# Substitutions in a nanobody designed against a Bacteroidota PIN domain protein

The target is a PIN domain-containing protein from Bacteroidota, possibly one domain of a longer chain. The site is mostly helical and mixes hydrophobic side chains with charged ones, many of them acidic.

Target sequence: MGFKNIFLDTNILVDIVANRLPFSKNVILIFDYCERHKIKMYSSSHSIATMHYIAKRVVDEKELRSIIEDLLDTISIIAVTESILKKSLKSSHKDFEDAIQIITAQSINTMDCIITRDLKDFKFSEISVFTPDEFLNIITK

Starting nanobody (VHH) sequence: QLQLVESGGGLVQAGGSMRLSCAASRNVRILSMGWHRQAPGKQRELVAKIILDKIKYADSVKGRFTISRDNTKNTVYLQMNSLKVEDTAVYYCAARVFETLRLYWGQGTQVTVSS

Computed backbone of the complex, before any changes:
């Protein structure tokens, strides 16, 4: 099974930036695996902003911006455009924010999967959705 | 407890060259590793870093400084050529490791460029 492009949901970014154990361990392993195997990691402009808002509660602002700078050098950010928002409104996804993430990931037609801790929120995604644990199990066979 | 061990530094004539090195004290998975500098009365600034497979340089050193790393990825080198008096600063090694995502700092080494 060959993964080339993966999308990281907001909670994945928060887990790694805020070092939220036990979740951060598997996310760190995914980053390391993707670097070694040239798998391109994506997220959305919405996820970066939301991650900063959440993480600033427990991470100093100077350090948080330093981490974000490094993340922007390692992952590709998809802009949430007006078109994505309009498509999200028309979708059958229950949660509007999750619709935005799914539609954003789908805007890259070669996107292989979405990584998130909240599988039920992505139940109607056309793109495969995995937890970090599930993804690691697949790639470490 | 991660420590960054710096070597190199000292006095050099303008136009000269110098090589700095920095090694992590234990084998860790490094996200980014590189060099910052702080001249007297100025803010600490990025000089160069390696982040995964990408290299970033400050505009002021492009073409003159080269960052590289060894096969283990736990040691970085900064080759500084065509040195200028304005390159005079304390140079700090910095590394961000995967396990903590914290930025660790070396003790700093003085580089002085004389005219």
């Amino acid at each position: 099974m060959g993964f080339k492009n993966i999308f990281l949901d907001t909670n994945i970014l928060v887990d790694i930036v805020a070092n939220r154990l036990p979740f951060s361990k598997n996310v760190i392993l995914i980053f390391d695996y993707c670097e070694r195997h040239k798998i391109k990691m994506y997220s959305s402009s919405h996820s970066i902003a939301t991650m900063h808002y959440i993480a600033k509660r427990v991470v100093d602002e100077k350090e948080l911006r330093s981490i974000i700078e490094d993340l922007l050098d390692t992952i590709s950010i998809i802009a949430v455009t007006e078109s994505i928002l309009k498509k999200s409104l028309k979708s059958s996804h229950k949660d509007f924010e999750d619709a935005i993430q799914i539609i954003t990931a789908q805007s890259i037609n070669t996107m292989d999967c979405i990584i998130t801790r909240d599988l039920k929120d992505f139940k109607f995604s056309e793109i495969s959705v995995f937890t970090p644990d599930e993804f690691l199990n697949i790639i470490t066979k | 407890q991660l420590q960054l061990v710096e070597s190199g530094g000292g006095l050099v004539q303008a136009g000269g060259s110098m090589r700095l090195s920095c090694a992590a004290s234990r084998n860790v998975r490094i996200l980014s590793m590189g060099w910052h500098r702080q001249a007297p009365g100025k803010q600490r600034e990025l000089v160069a870093k390696i982040i995964l497979d990408k290299i970033k340089y400050a505009d002021s050193v492009k073409g003159r400084f080269t960052i590289s790393r060894d096969n283990t990825k736990n040691t970085v080198y900064l080759q500084m050529n065509s040195l200028k008096v304005e390159d005079t600063a304390v140079y700090y090694c910095a590394a961000r490791v995967f396990e903590t995502l914290r930025l660790y700092w070396g003790q700093g080494t003085q580089v002085t460029v004389s005219s």

Residues are numbered sequentially along each chain, not by an antibody scheme. All structures and outcomes are computed predictions, with nothing measured in the laboratory. Each design is made from and compared with the working design, the best one so far.

(1) I51H replaces a CDR2 isoleucine lying against target D70, D73 and T74. Predicted binding is reduced. The histidine hydrogen-bonds to target T74 and the D70 backbone, but binder K49 loses its salt bridge to D73, so the ring may cost its neighbours more than it adds.

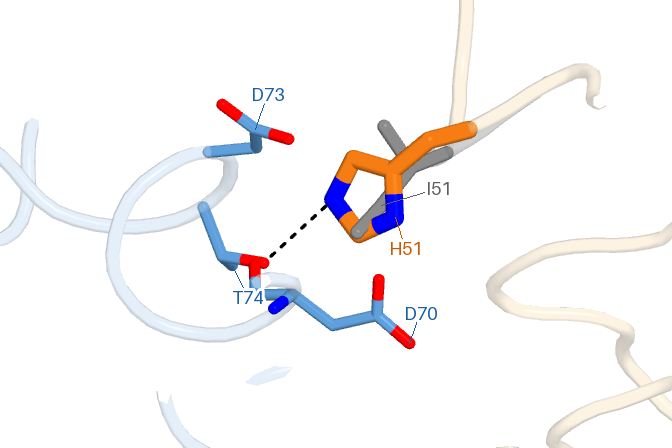
I51H with target D70, D73 and T74, showing the old side chain in gray, the new in orange and target residues in blue. Each close-up shows one of several predicted models, with close polar atoms joined by dashes; the text follows the consensus of the predictions, so the two can differ.

(2) R96Y changes a CDR3 arginine that forms salt bridges with target E63 and D70, hydrogen-bonds to S66 and touches I67. The result is a large predicted loss. The nanobody cannot be placed reliably, plausibly because this acidic helix needs a positive partner.

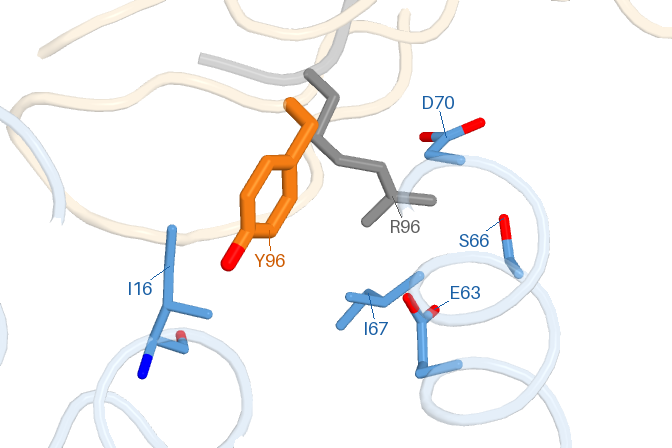
R96Y with target I16, E63, S66, I67 and D70.

(3) F98L alters a CDR3 residue resting on target I28 and F31. The design is predicted to bind more tightly and becomes the working design. Leucine keeps both contacts, and binder L101 now reaches target V17; a smaller side chain may let the loop settle better.

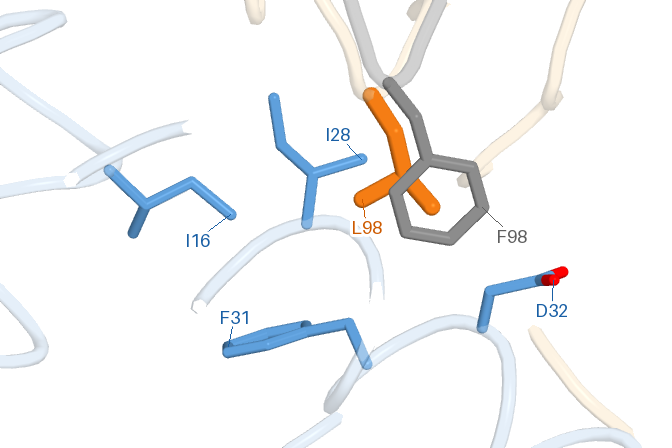
F98L with target I16, I28, F31 and D32.

(4) R29N/K56N/E99L replaces the salt-bridge partners of target D32 and D73, plus a glutamate grazing target N19 and I28. It scores far below the working design. All three new residues make only marginal contact. The lost charge pairs are a likely cause, though no substitution is tested alone.

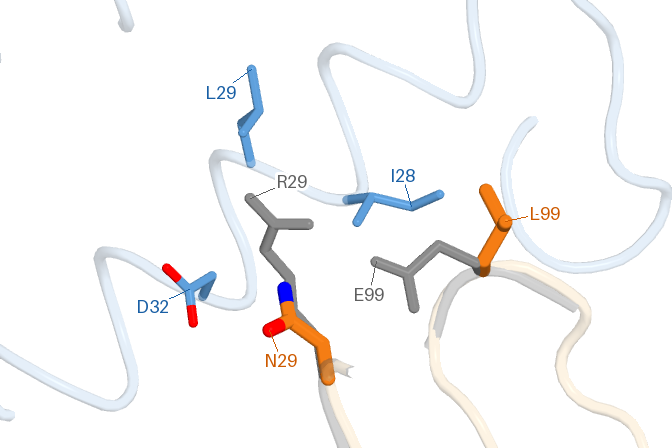
R29N and E99L with target I28, L29 and D32.

(5) L101M exchanges a CDR3 leucine touching target I16, V17 and I67. This brings a predicted gain and is carried forward. Methionine retains the I16 and I67 contacts. Its flexibility may suit this hydrophobic patch, but the contacts do not clearly explain the gain.

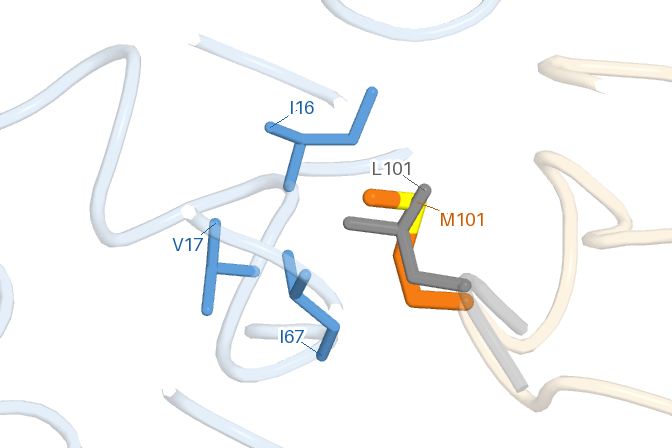
L101M with target I16, V17 and I67.

(6) R29I/I51R/L98Q changes one residue in each CDR: R29 touches target D32, I51 meets D70, D73 and T74, and L98 meets I28 and F31. Predicted binding is greatly reduced. No dependable complex emerges; crowding at binder position 51 and polarity at 98 are possible causes.

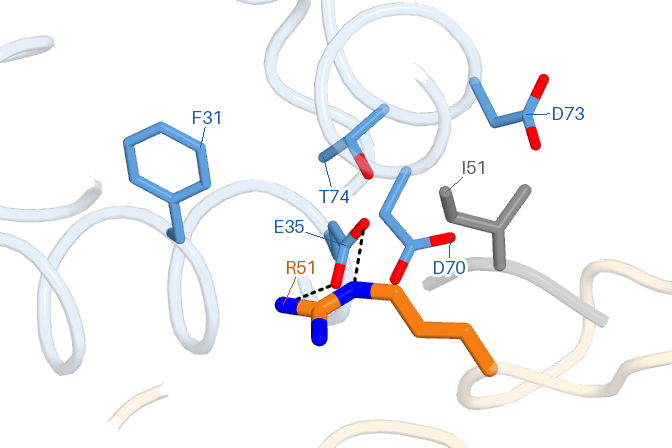
I51R with target F31, E35, D70, D73 and T74.

(7) I51M/K54N/E99V alters the same isoleucine, a lysine hydrogen-bonded to the target T74 backbone, and the glutamate near target N19 and I28. The design is predicted to bind much more weakly. Its placement is uncertain, so contacts cannot explain the loss.

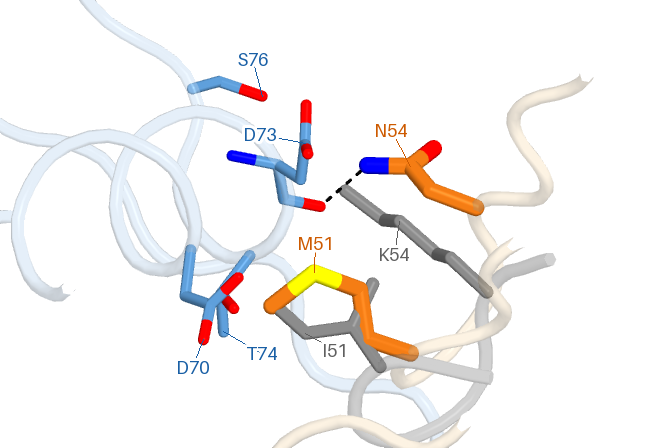
I51M and K54N with target D70, D73, T74 and S76.

(8) L31F/S32M/R102K replaces a CDR1 leucine skimming target F31 and D70, a serine hydrogen-bonded to D70, and a CDR3 arginine just reaching target E63. Predicted binding is improved, and all three are kept. Binder F31 now lies against target F31, D70, L71 and T74, while binder M32 covers D70 and K102 stays peripheral. Fuller packing by CDR1 probably helps, although the contributions are not separated.

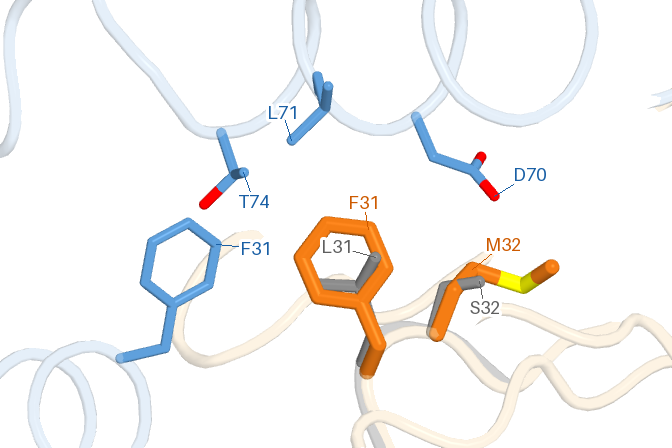
L31F and S32M with target F31, D70, L71 and T74.

(9) F31P/K49A/D53I/K102Q changes that new ring, the lysine paired with target D70 and D73, an aspartate against target E35 and K38, and the peripheral lysine. A large predicted loss follows. The binding arrangement is unresolved, perhaps because aromatic packing and salt bridges are removed together.

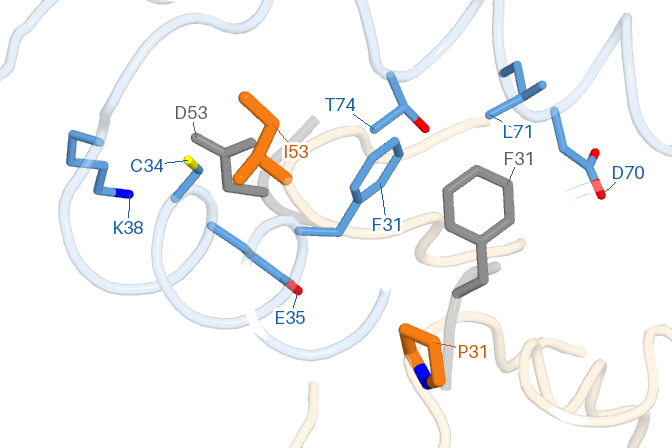
F31P and D53I with target F31, E35, K38, D70, L71 and T74.

(10) F31W/R96L/L98F alters the CDR1 ring, the arginine on target S66, I67 and D70, and the leucine on target I28 and F31. The design scores far below the working design. Both new rings reach target I16, and tryptophan hydrogen-bonds to T74, but binder L96 cannot keep the polar bonds to S66 and D70. Extra bulk apparently fails to compensate and may itself be unfavourable.

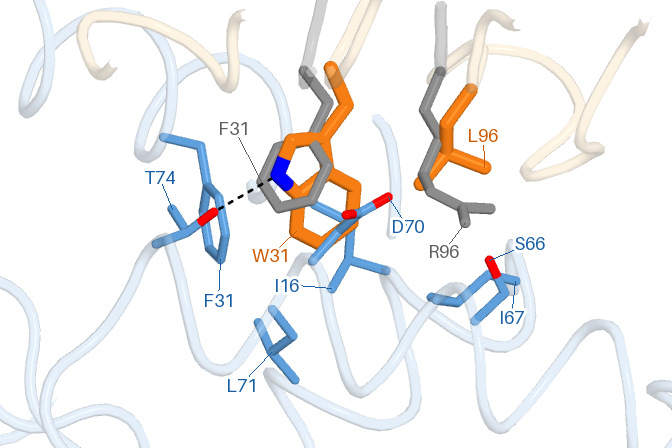
F31W and R96L with target I16, F31, S66, I67, D70, L71 and T74.

(11) K54R exchanges a CDR2 lysine touching target T74. Predicted binding is essentially unchanged, and lysine stays. Arginine makes the same contact, suggesting that its broader charged group adds little here.

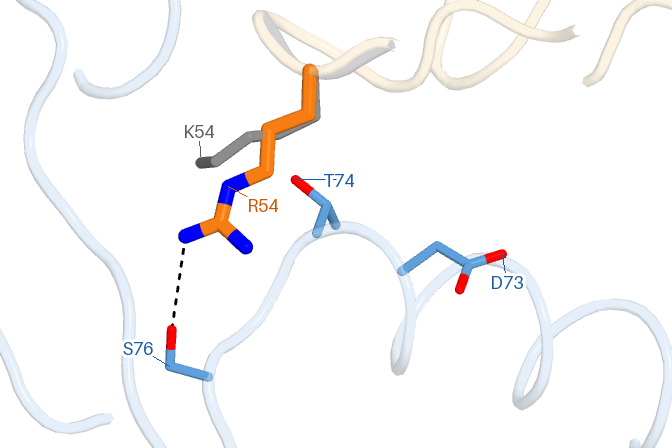
K54R with target D73, T74 and S76.

(12) I51T/L52I/D53S replaces CDR2 residues that touch, respectively, target D73 and T74, F31 and E35, and E35 and K38. The design is predicted to bind more weakly. Binder T51 and S53 hydrogen-bond to the target backbone at D73 and T74, and binder I52 additionally reaches M41 and T74. These added contacts leave the loss unexplained.

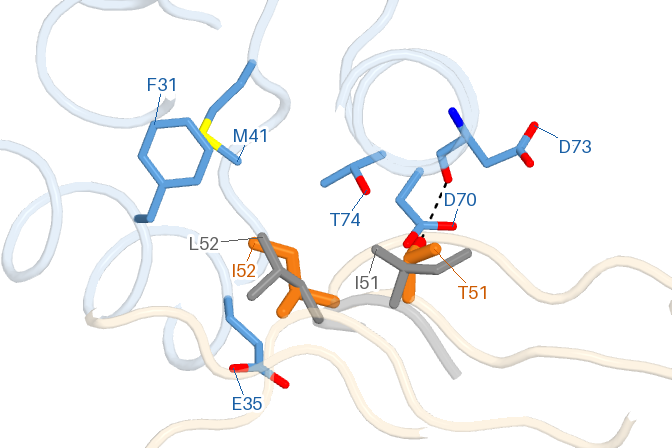
L52I and I51T with target F31, E35, M41, D70, D73 and T74.

(13) L98W enlarges the residue on target I28 and F31. The outcome is a predicted loss. Tryptophan adds target I16, but the F31 rings of binder and target lose contact. Since leucine also outscores phenylalanine here, large rings probably fit this patch less well.

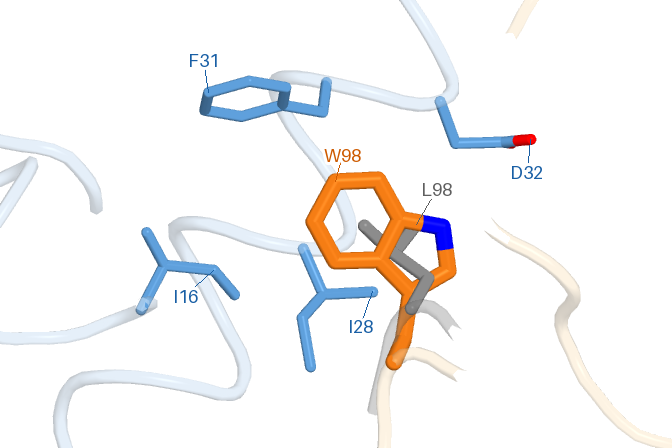
L98W with target I16, I28, F31 and D32.

(14) I51V/L52Q/D53Y/K54T rewrites the CDR2 stretch facing target F31, E35, K38, D73 and T74. It scores above the working design and replaces it. Binder V51 meets target D70, D73 and T74, and Q52 hydrogen-bonds to target T74 and the F31 backbone. Binder Y53 lies along target E35, K38 and I39, bonding to the I39 backbone, while T54 makes little contact. The new hydrogen bonds and loop coverage may explain the gain, but none is isolated.

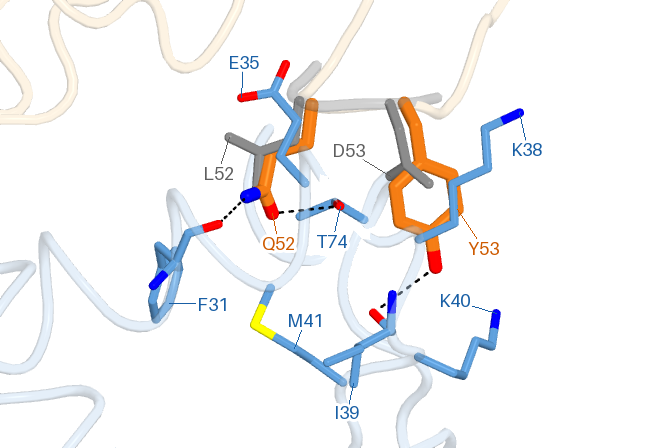
L52Q and D53Y with target F31, E35, K38, I39 and T74.

(15) F31I replaces the binder ring set against target F31, D70, L71 and T74. Predicted binding is sharply reduced. Isoleucine retains only the T74 contact, suggesting that hydrophobicity is insufficient without the ring's reach and flat shape.

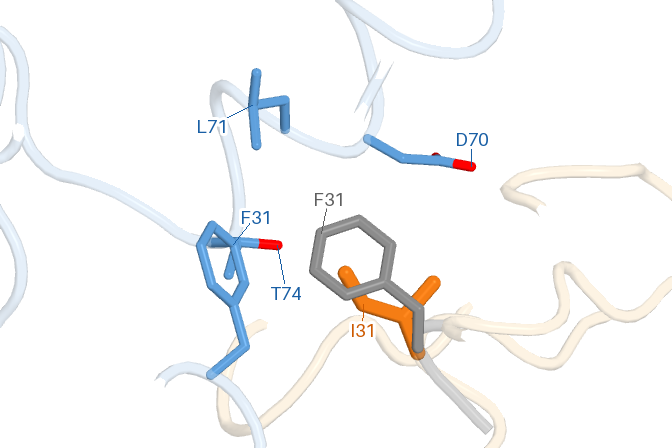
Binder F31I with target F31, D70, L71 and T74.

(16) F31Y/T54H/R96M changes the same ring, a threonine grazing target D73 and T74, and the arginine on target S66, I67 and D70. This gives a large predicted loss. Tyrosine hydrogen-bonds to target T74 and the D70 backbone but loses L71, histidine meets D73 and T74, and methionine keeps only I67. Losing arginine's polar bonds is a plausible cause, though the added hydroxyl may contribute.

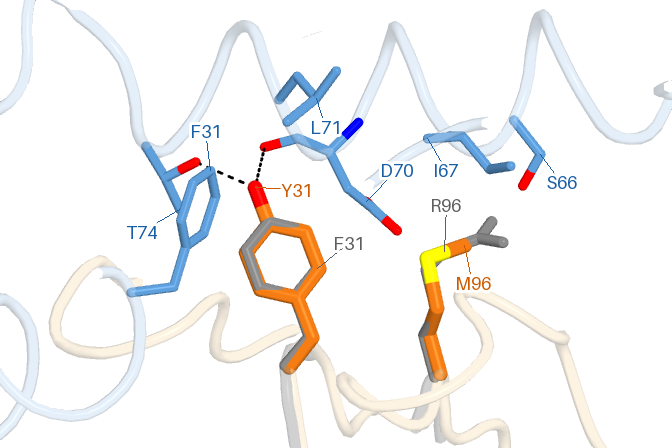
F31Y and R96M with target F31, S66, I67, D70, L71 and T74.

(17) I30D/F31L/R96F alters a CDR1 isoleucine just reaching target E35, together with the ring and arginine that both touch target D70. The design is predicted to bind far more weakly. No reliable complex is modelled, in keeping with the losses when binder F31 or R96 is replaced alone.

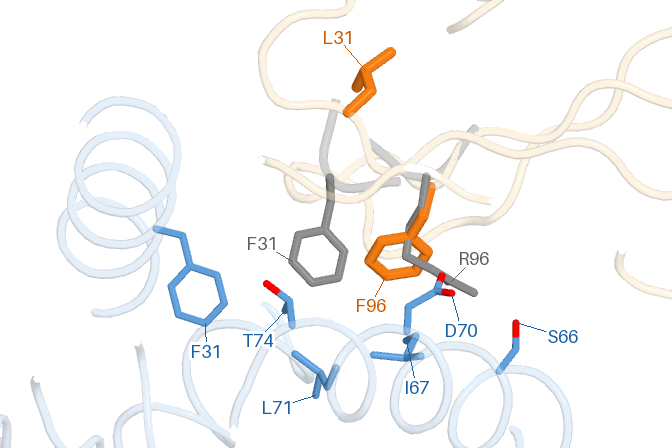
R96F and F31L laid onto the earlier design's pose, with target F31, S66, I67, D70, L71 and T74.

Design 14 is the best overall, scoring far above the start with a confidently predicted interface. It carries L31F/S32M/I51V/L52Q/D53Y/K54T/F98L/L101M/R102K.

Final sequence: QLQLVESGGGLVQAGGSMRLSCAASRNVRIFMMGWHRQAPGKQRELVAKIVQYTIKYADSVKGRFTISRDNTKNTVYLQMNSLKVEDTAVYYCAARVLETMKLYWGQGTQVTVSS

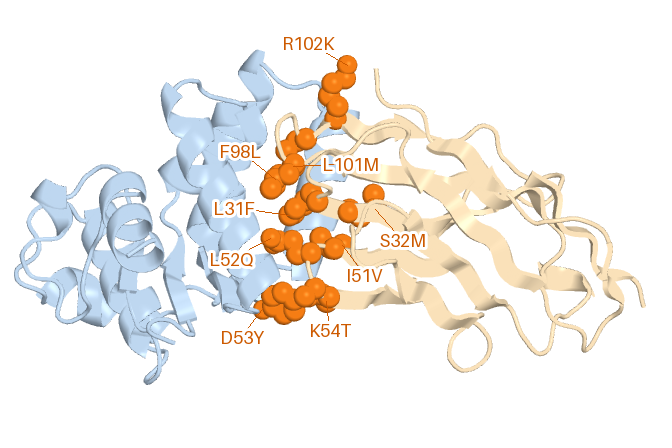
The final complex, with the target in pale blue, the binder in pale orange and side chains that differ from the start as orange spheres.

The predictions favor a binder with two anchors, each supported by a single substitution: phenylalanine at 31, against target F31, D70, L71 and T74, and arginine at 96, bonded to target S66 and D70. Around them, they favor leucine at 98 on target I28 and F31, and methionine at 101 on target I16 and I67. CDR2 scores best with a compact aliphatic residue at 51, glutamine at 52 and tyrosine at 53, though this combination is tested only as a group. Binder R29 and K49, with framework R69 and K73, supply positive charge to target D32, D70, D73 and E35. The predictions argue against replacing either anchor, putting large rings at 98 or histidine at 51, and stripping salt bridges. They also caution that additional contacts alone do not make a better design.